# Mutating a nanobody against tRNA-specific adenosine deaminase 2

Target, tRNA-specific adenosine deaminase 2 from Neoptera: MNVNEWMNVALEKATEALNAGEVPVGCLFVYENEIIASGRNTVNETKNATRHAELNCIDDVLEYCKDKGIDYHKVFENIDVIVTVEPCIMCAAALHQLKIRSIVYGCQNDRFGGCKSVFDVTKIYDYKISITGSVRGDDAMQLLKDFYKGTNPNAPASKVKKGRKKKVESDVG

Starting nanobody: DVQLQESGGGLVQAGGSLRLSCAASGSILLLDAMGWWRQAPGKEREFVARIKPGNRTKLADSVKGRFTISIDSAENTLALQMNRLKPEDTAVYYCFAKRGGDYWGQGTQVTVSS

A model of the two together, with the target as the first chain:
């Protein structure tokens, strides 16, 4: 498995979120060198603040385990999570409770990050997840910038300001 | 958006086999699910089979043991292997994909003669 190749796929899911009017976060859950779940943010389309890419993937892996008749604890502890943005505190806590094997993330989540930026959830749990950041971080950050600049796609380009709109950090997974 | 193109339909005698293929625009790795539905004349469209990441397959009871759904990642195609075909399998078969929204192909005719 090449981590950069997996991050390419996650970034394409994030672009799908961008095109759907969602905060552009994409996520893969990889088990035995295979993608068994992929997801993106769906907070706006579901009107549910918990529908970050990671939680959507968790739900899909639970379905995978049910379909295969496999103990989900055994599956989660052998999952590598590839996600374009540092998981928020909620998602980081969920991943730690499930005892997943590793997290690879792209860019930091400065407002709600649960792996480093705001609160390091690893300091609460005895279980240690291998965490690596800054994998394709510039590409992931560029998607976030595009989202916050272009939240009105019908606006004339000359009226788009370089400043950030007020961020809805709870929408980032 | 996802464009789907079916192929492999045709006329076959009862007991025979056909293999349907569906080519997708863009990578199949990005899809939440792919599958097949069918519609016989004068009837409602019905579920045939679907596949999700991790080779999670589901087939309608009427085709279990006779049909197999698979993905060929190298060819970027979905396939439906149809064995032991019956006259009641006669229908237009539609390729289906889910990627946030639902996407459908134009359909391919399968006709099973007795």
């Amino acid at each position: 498995m090449n981590v950069n190749e997996w991050m390419n796929v996650a970034l394409e899911k994030a672009t799908e979120a961008l095109n759907a009017g969602e905060v552009p976060v994409g996520c893969l859950f990889v088990y035995e060198n295979e993608i068994i779940a992929s997801g993106r943010n769906t907070v706006n389309e579901t009107k549910n603040a918990t529908r970050h890419a990671e939680l959507n993937c968790i739900d899909d892996v639970l379905e995978y385990c049910k379909d295969k008749g496999i103990d989900y604890h055994k599956v989660f502890e052998n999952i590598d999570v590839i996600v374009t943005v540092e998981p928020c505190i909620m998602c980081a806590a969920a991943l730690h409770q499930l005892k997943i094997r590793s997290i690879v993330y792209g860019c930091q989540n400065d407002r709600f990050g649960g792996c480093k930026s705001v609160f390091d959830v690893t300091k609460i749990y005895d279980y240690k997840i291998s965490i690596t950041g800054s994998v394709r971080g510039d590409d992931a950050m560029q998607l976030l910038k595009d989202f916050y600049k272009g939240t009105n796609p019908n606006a004339p380009a000359s009226k788009v300001k370089k400043g950030r709109k007020k961020k809805v950090e709870s929408d980032v997974g | 958006d996802v464009q789907l193109q079916e192929s492999g339909g045709g006329l076959v005698q009862a007991g025979g086999s056909l293999r349907l293929s569906c080519a997708a625009s863009g990578s199949i790795l990005l899809l939440d699910a792919m599958g097949w539905w069918r519609q016989a004349p004068g009837k409602e469209r019905e579920f045939v089979a679907r596949i999700k990441p991790g080779n999670r397959t589901k087939l309608a009871d009427s085709v279990k043991g006779r049909f197999t759904i698979s993905i060929d990642s190298a060819e970027n195609t979905l396939a439906l292997q149809m064995n032991r075909l019956k006259p009641e399998d006669t229908a237009v078969y539609y390729c289906f994909a889910k990627r946030g929204g639902d996407y459908w192909g134009q359909g391919t005719q399968v006709t099973v003669s007795s």

The target site comprised helical residues (including Glu12, Lys13, Glu16, Asp60, Glu63, Tyr64, Asp67 and Lys68), strand residues (Glu34 to Ser38, and Arg40) and Met1 in a loop. Nanobody numbering is sequential along the chain.

All structures and effects on binding were computed, not measured. Each design was made from the baseline, the best design so far, and compared with it.

## Design 1: valine in place of Lys52, proline in place of Asn55

This double mutant was predicted to bind far less avidly than the baseline. In the binder's CDR2, Lys52 had formed salt bridges with target Asp60 and Glu63, while Asn55 only grazed target Lys68. The mutant could not be placed reliably. Lost charge pairing or a proline-constrained loop could each have been responsible.

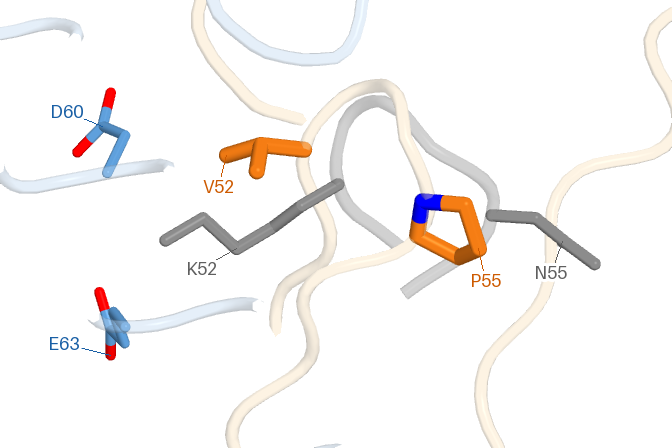
Valine and proline in place of Lys52 and Asn55 near target Asp60 and Glu63, with old side chains gray, new ones orange and target residues blue. The close-ups each come from a single predicted structure, whose polar contacts are dashed; a bond that most other predictions lack is treated as absent in the text.

## Design 2: lysine in place of Arg56, isoleucine in place of Arg99

With these mutations, predicted binding was greatly reduced. Binder Arg56, in CDR2, had paired with target Asp60 and Glu63, hydrogen-bonded to the backbone of Ile36 and Asp60, and rested against Tyr64 and Asp67. Arg99, in CDR3, had paired with target Glu16. Lysine offers fewer hydrogen-bond donors and isoleucine no charge, but no dependable complex emerged and neither mutation could be blamed alone.

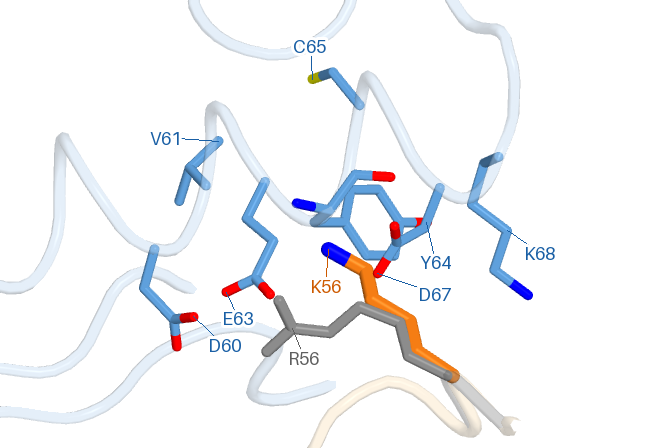
Lysine in place of Arg56, overlaid on the earlier pose, near target Asp60, Glu63, Tyr64 and Asp67.

## Design 3: aspartate in place of Gly54

The binder bearing this mutation was expected to stick far worse than the baseline. The backbone of Gly54, in CDR2, had hydrogen-bonded to target Lys68, whereas the mutant's position was uncertain. The loop may have needed glycine's small size or backbone freedom.

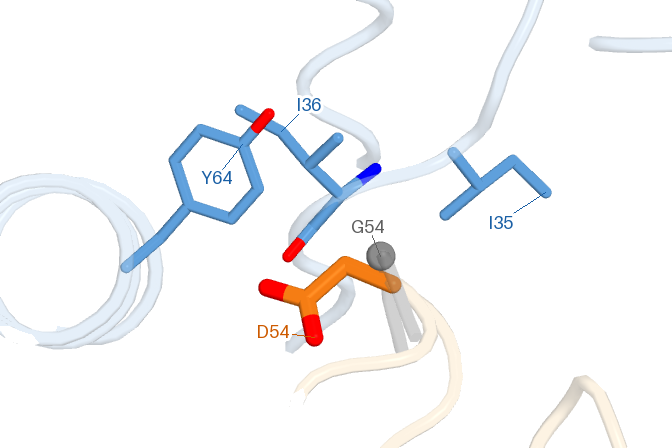
Aspartate in place of Gly54, overlaid on the earlier pose, near target Ile35, Ile36 and Tyr64.

## Design 4: phenylalanine in place of Arg56, alanine in place of Gly100

One would have expected this variant to bind far more weakly. It had no trustworthy pose. Phenylalanine could not supply Arg56's salt bridges or side-chain hydrogen bonds, and Gly100, in CDR3, had only brushed target Glu16 and Arg40. The first loss looked more serious, but the two were not separated.

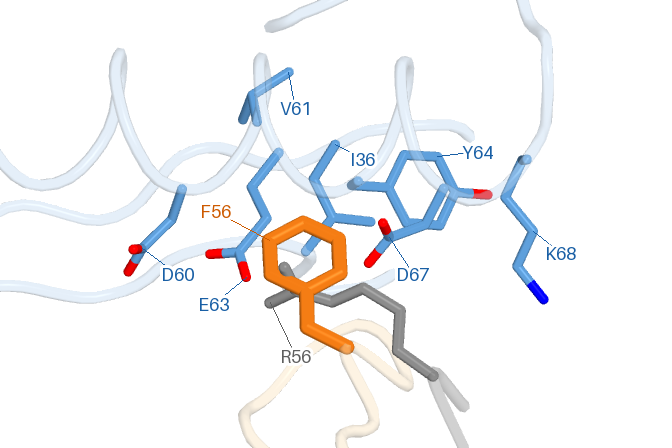
Phenylalanine in place of Arg56 near target Ile36, Asp60, Glu63 and Tyr64.

## Design 5: phenylalanine in place of Leu30

The computed verdict was a probable large impairment. Leu30, in CDR1, had lain against target Glu12 and Lys13, with a backbone hydrogen bond to Lys13. No convincing complex formed, perhaps because the ring was too bulky to sit so near the helix.

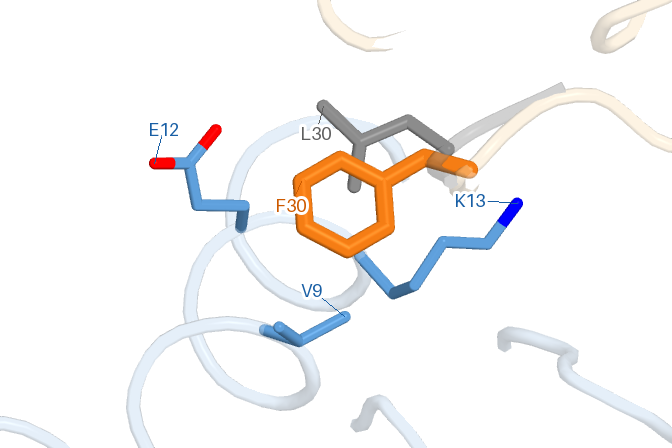
Phenylalanine in place of Leu30, overlaid on the earlier pose, near target Val9, Glu12 and Lys13.

## Design 6: histidine in place of Arg56

This mutation left predicted affinity about the same, and it was not kept. Histidine gave up arginine's salt bridges and its bonds to the target backbone, but nestled against target Glu63, Tyr64 and Asp67 and hydrogen-bonded to Asp67. A different set of polar contacts apparently compensated.

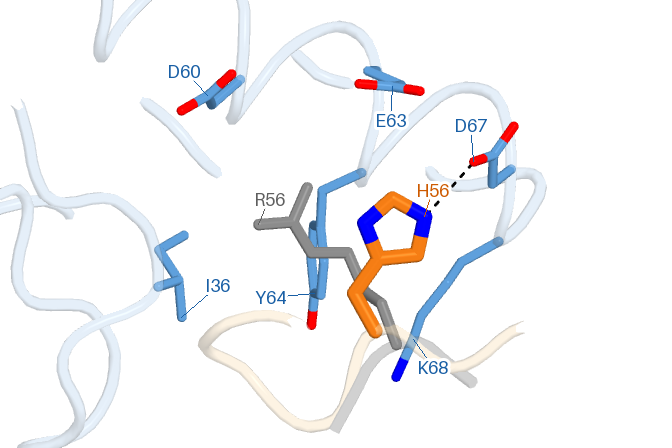
Histidine in place of Arg56 near target Glu63, Tyr64 and Asp67.

## Design 7: alanine in place of Leu30

This mutant was predicted to bind more avidly, and it became the baseline. Alanine lost leucine's contact with target Glu12 but still touched Lys13 and kept the backbone hydrogen bond to it. A smaller side chain may have let CDR1 settle more easily against the helix.

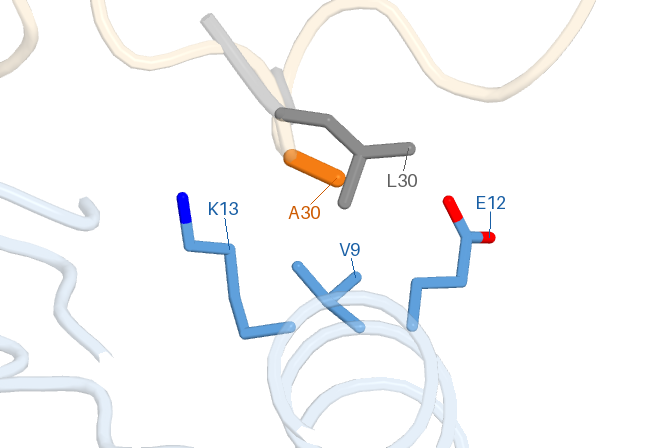
Alanine in place of Leu30 near target Val9, Glu12 and Lys13.

## Design 8: histidine in place of Arg99

With histidine here, modelled binding was sharply reduced. In the new baseline, Arg99 leaned on target Glu16 without forming a salt bridge. The mutant could not be docked with any certainty, and that modest contact did not explain so large a loss.

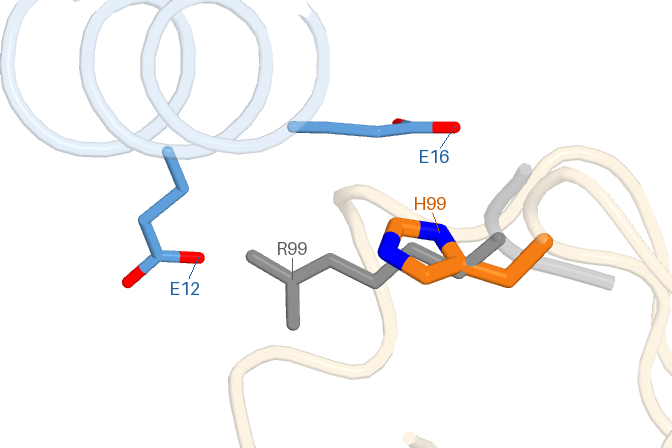
Histidine in place of Arg99 near target Glu12 and Glu16.

## Design 9: aspartate in place of Gly54, with Ala30 present

The binder bearing aspartate was again predicted to stick far worse, and again lacked a reliable pose. In this baseline, Gly54 had made a backbone-to-backbone hydrogen bond with target Ile35. So close an approach to the strand probably left little room for a side chain.

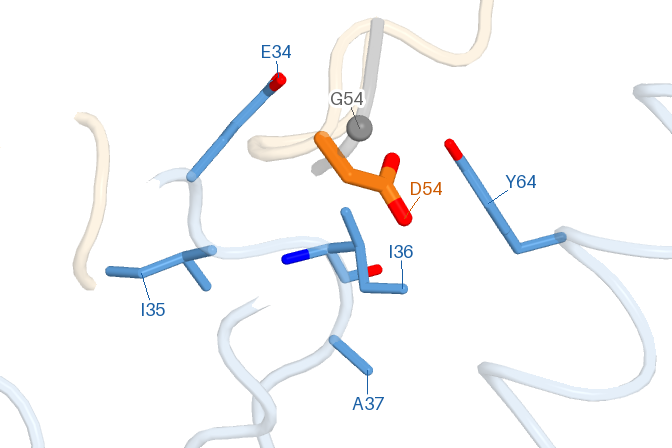
Aspartate in place of Gly54, overlaid on the earlier pose, near target Glu34, Ile35 and Ile36.

## Design 10: serines in place of Arg99 and Gly100

One would have expected this variant to bind far more tightly, and both mutations were carried forward. Previously, Arg99 had rested on target Glu16 and Gly100 had bonded to it through the backbone. Now each serine both touched and hydrogen-bonded to Glu16, consistent with small hydroxyl groups suiting a carboxylate.

Elsewhere, the backbone of binder Asn55 gained a hydrogen bond to target Lys68, and binder Asp32 no longer sat near the like-charged Glu16. Neither serine could be credited alone.

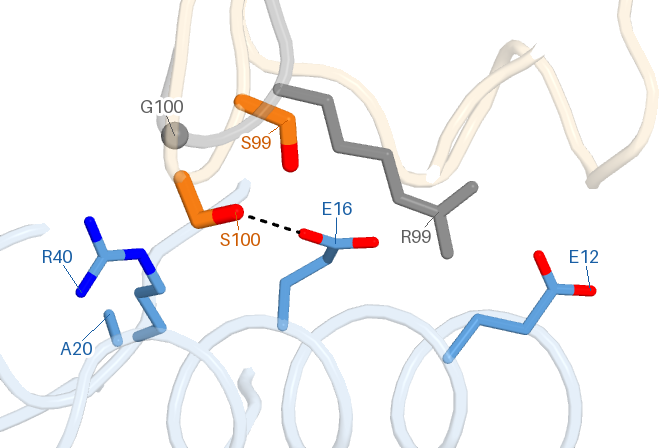
Serines in place of Arg99 and Gly100 near target Glu12, Glu16, Ala20 and Arg40.

## Design 11: glutamate in place of Gly54

The prediction was a probable severe impairment. Gly54 had made backbone hydrogen bonds with both target Ile35 and Lys68, and the mutant found no credible placement. As with aspartate, crowding was plausible, as was repulsion from target Glu34 or Asp60.

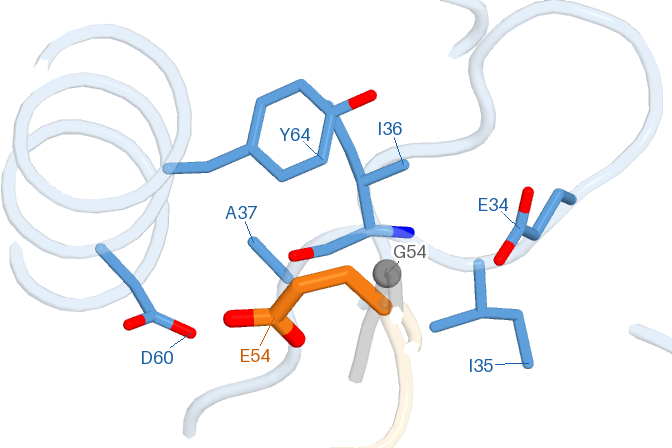
Glutamate in place of Gly54, overlaid on the earlier pose, near target Glu34, Ile35, Asp60 and Tyr64.

## Design 12: tyrosine in place of Ala30

This mutation greatly decreased predicted affinity. Ala30 had held target Lys13 through a backbone hydrogen bond, while the mutant's pose was unresolved. Together with the phenylalanine result, this suggested too little space for an aromatic ring.

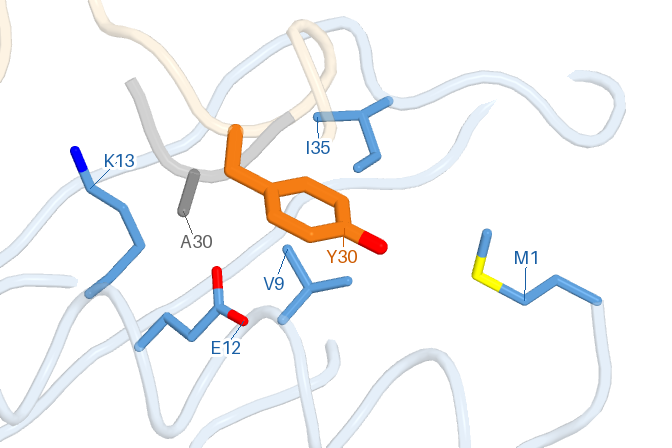
Tyrosine in place of Ala30 near target Val9, Glu12 and Lys13.

## Design 13: glutamate in place of Asp32

This mutant was predicted to bind less avidly than the baseline. Asp32, in CDR1, had formed a salt bridge with target Lys13, whereas glutamate only skimmed Lys13 and Arg40. The charge was unchanged, so the extra methylene probably put the carboxylate out of position.

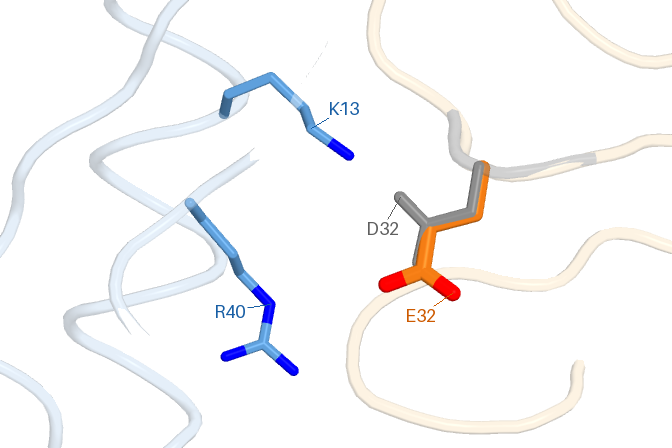
Glutamate in place of Asp32 near target Lys13 and Arg40.

## Design 14: leucine in place of Pro53

With leucine here, predicted binding was enhanced, and the mutation joined the baseline. Pro53, in CDR2, had touched only target Ile36, but leucine lay along Ile35, Ile36, Ala37 and Ser38.

This broader nonpolar contact apparently outweighed two costs: binder Gly54 lost its bond to Ile35, and Asp32 again approached target Glu16. Binder Ser100 now bonded to Glu16 through its backbone instead of its side chain.

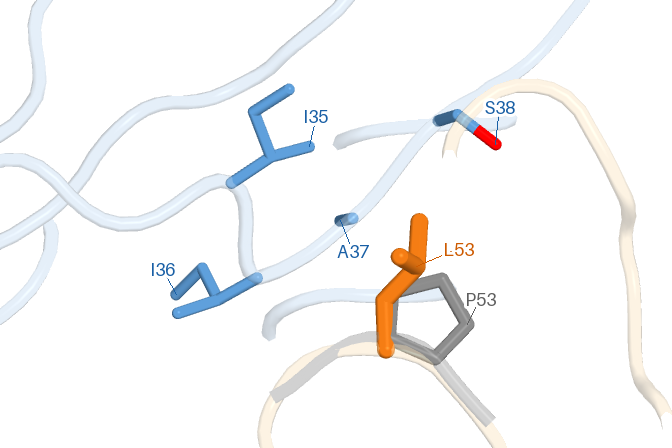
Leucine in place of Pro53 near target Ile35, Ile36, Ala37 and Ser38.

## Design 15: isoleucine in place of Arg56

The binder bearing isoleucine was expected to stick far worse. Isoleucine lay against target Glu63, Tyr64 and Asp67, as histidine had, but replaced none of arginine's polar bonds. Binder Lys52 also lost its salt bridge to target Asp60, and Leu53 its contact with Ile35.

New hydrogen bonds, from the backbone of binder Leu29 to target Ser38 and from Ser100 to Glu16, did not compensate. Packing alone seemed insufficient on this acidic patch.

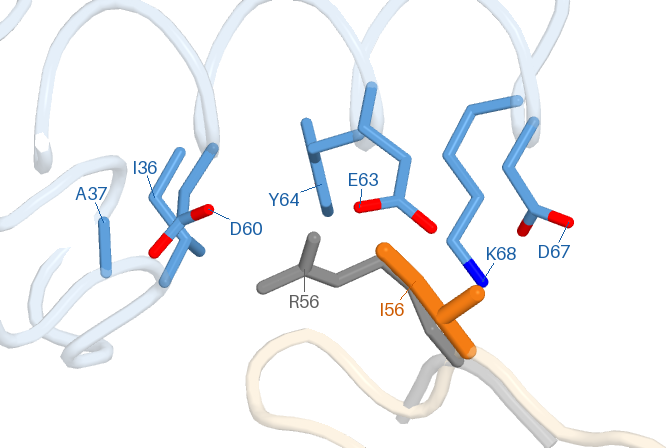
Isoleucine in place of Arg56 near target Asp60, Glu63, Tyr64 and Asp67.

## What the target wanted from a binder

Design 14 was the best overall, with a confidently modelled interface and far better predicted binding than the start. It carried Ala30, Leu53, Ser99 and Ser100.

Its sequence: DVQLQESGGGLVQAGGSLRLSCAASGSILALDAMGWWRQAPGKEREFVARIKLGNRTKLADSVKGRFTISIDSAENTLALQMNRLKPEDTAVYYCFAKSSGDYWGQGTQVTVSS

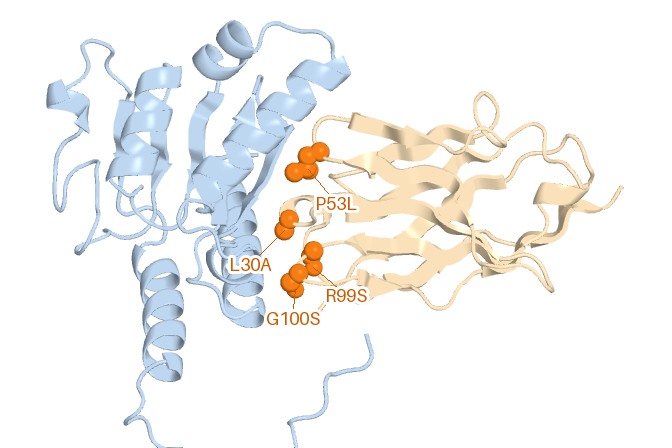
The final complex, with the target pale blue, the binder pale orange and side chains that differ from the start as orange spheres.

In CDR2, the predictions favored polar side chains facing target Asp60, Glu63 and Asp67. Lys52 and Arg56 supplied salt bridges, although histidine served about as well at 56. They also favored leucine at 53, against the target's Ile35 to Ser38 strand, and glycine at 54, whose backbone joined that of Asn55 in bonding to target Lys68.

In CDR1, they favored a small residue at 30 and aspartate at 32, both engaging target Lys13. Binder Ser27 and Leu29, never mutated, added a backbone bond to target Glu12 and packing on Met1 and Ile35. In CDR3, they favored the serine pair at 99 and 100, beside target Glu16.

The choices to avoid, by these predictions, were aromatic rings at 30, glutamate at 32, acidic residues at 54, a purely nonpolar side chain at 56 and histidine at 99.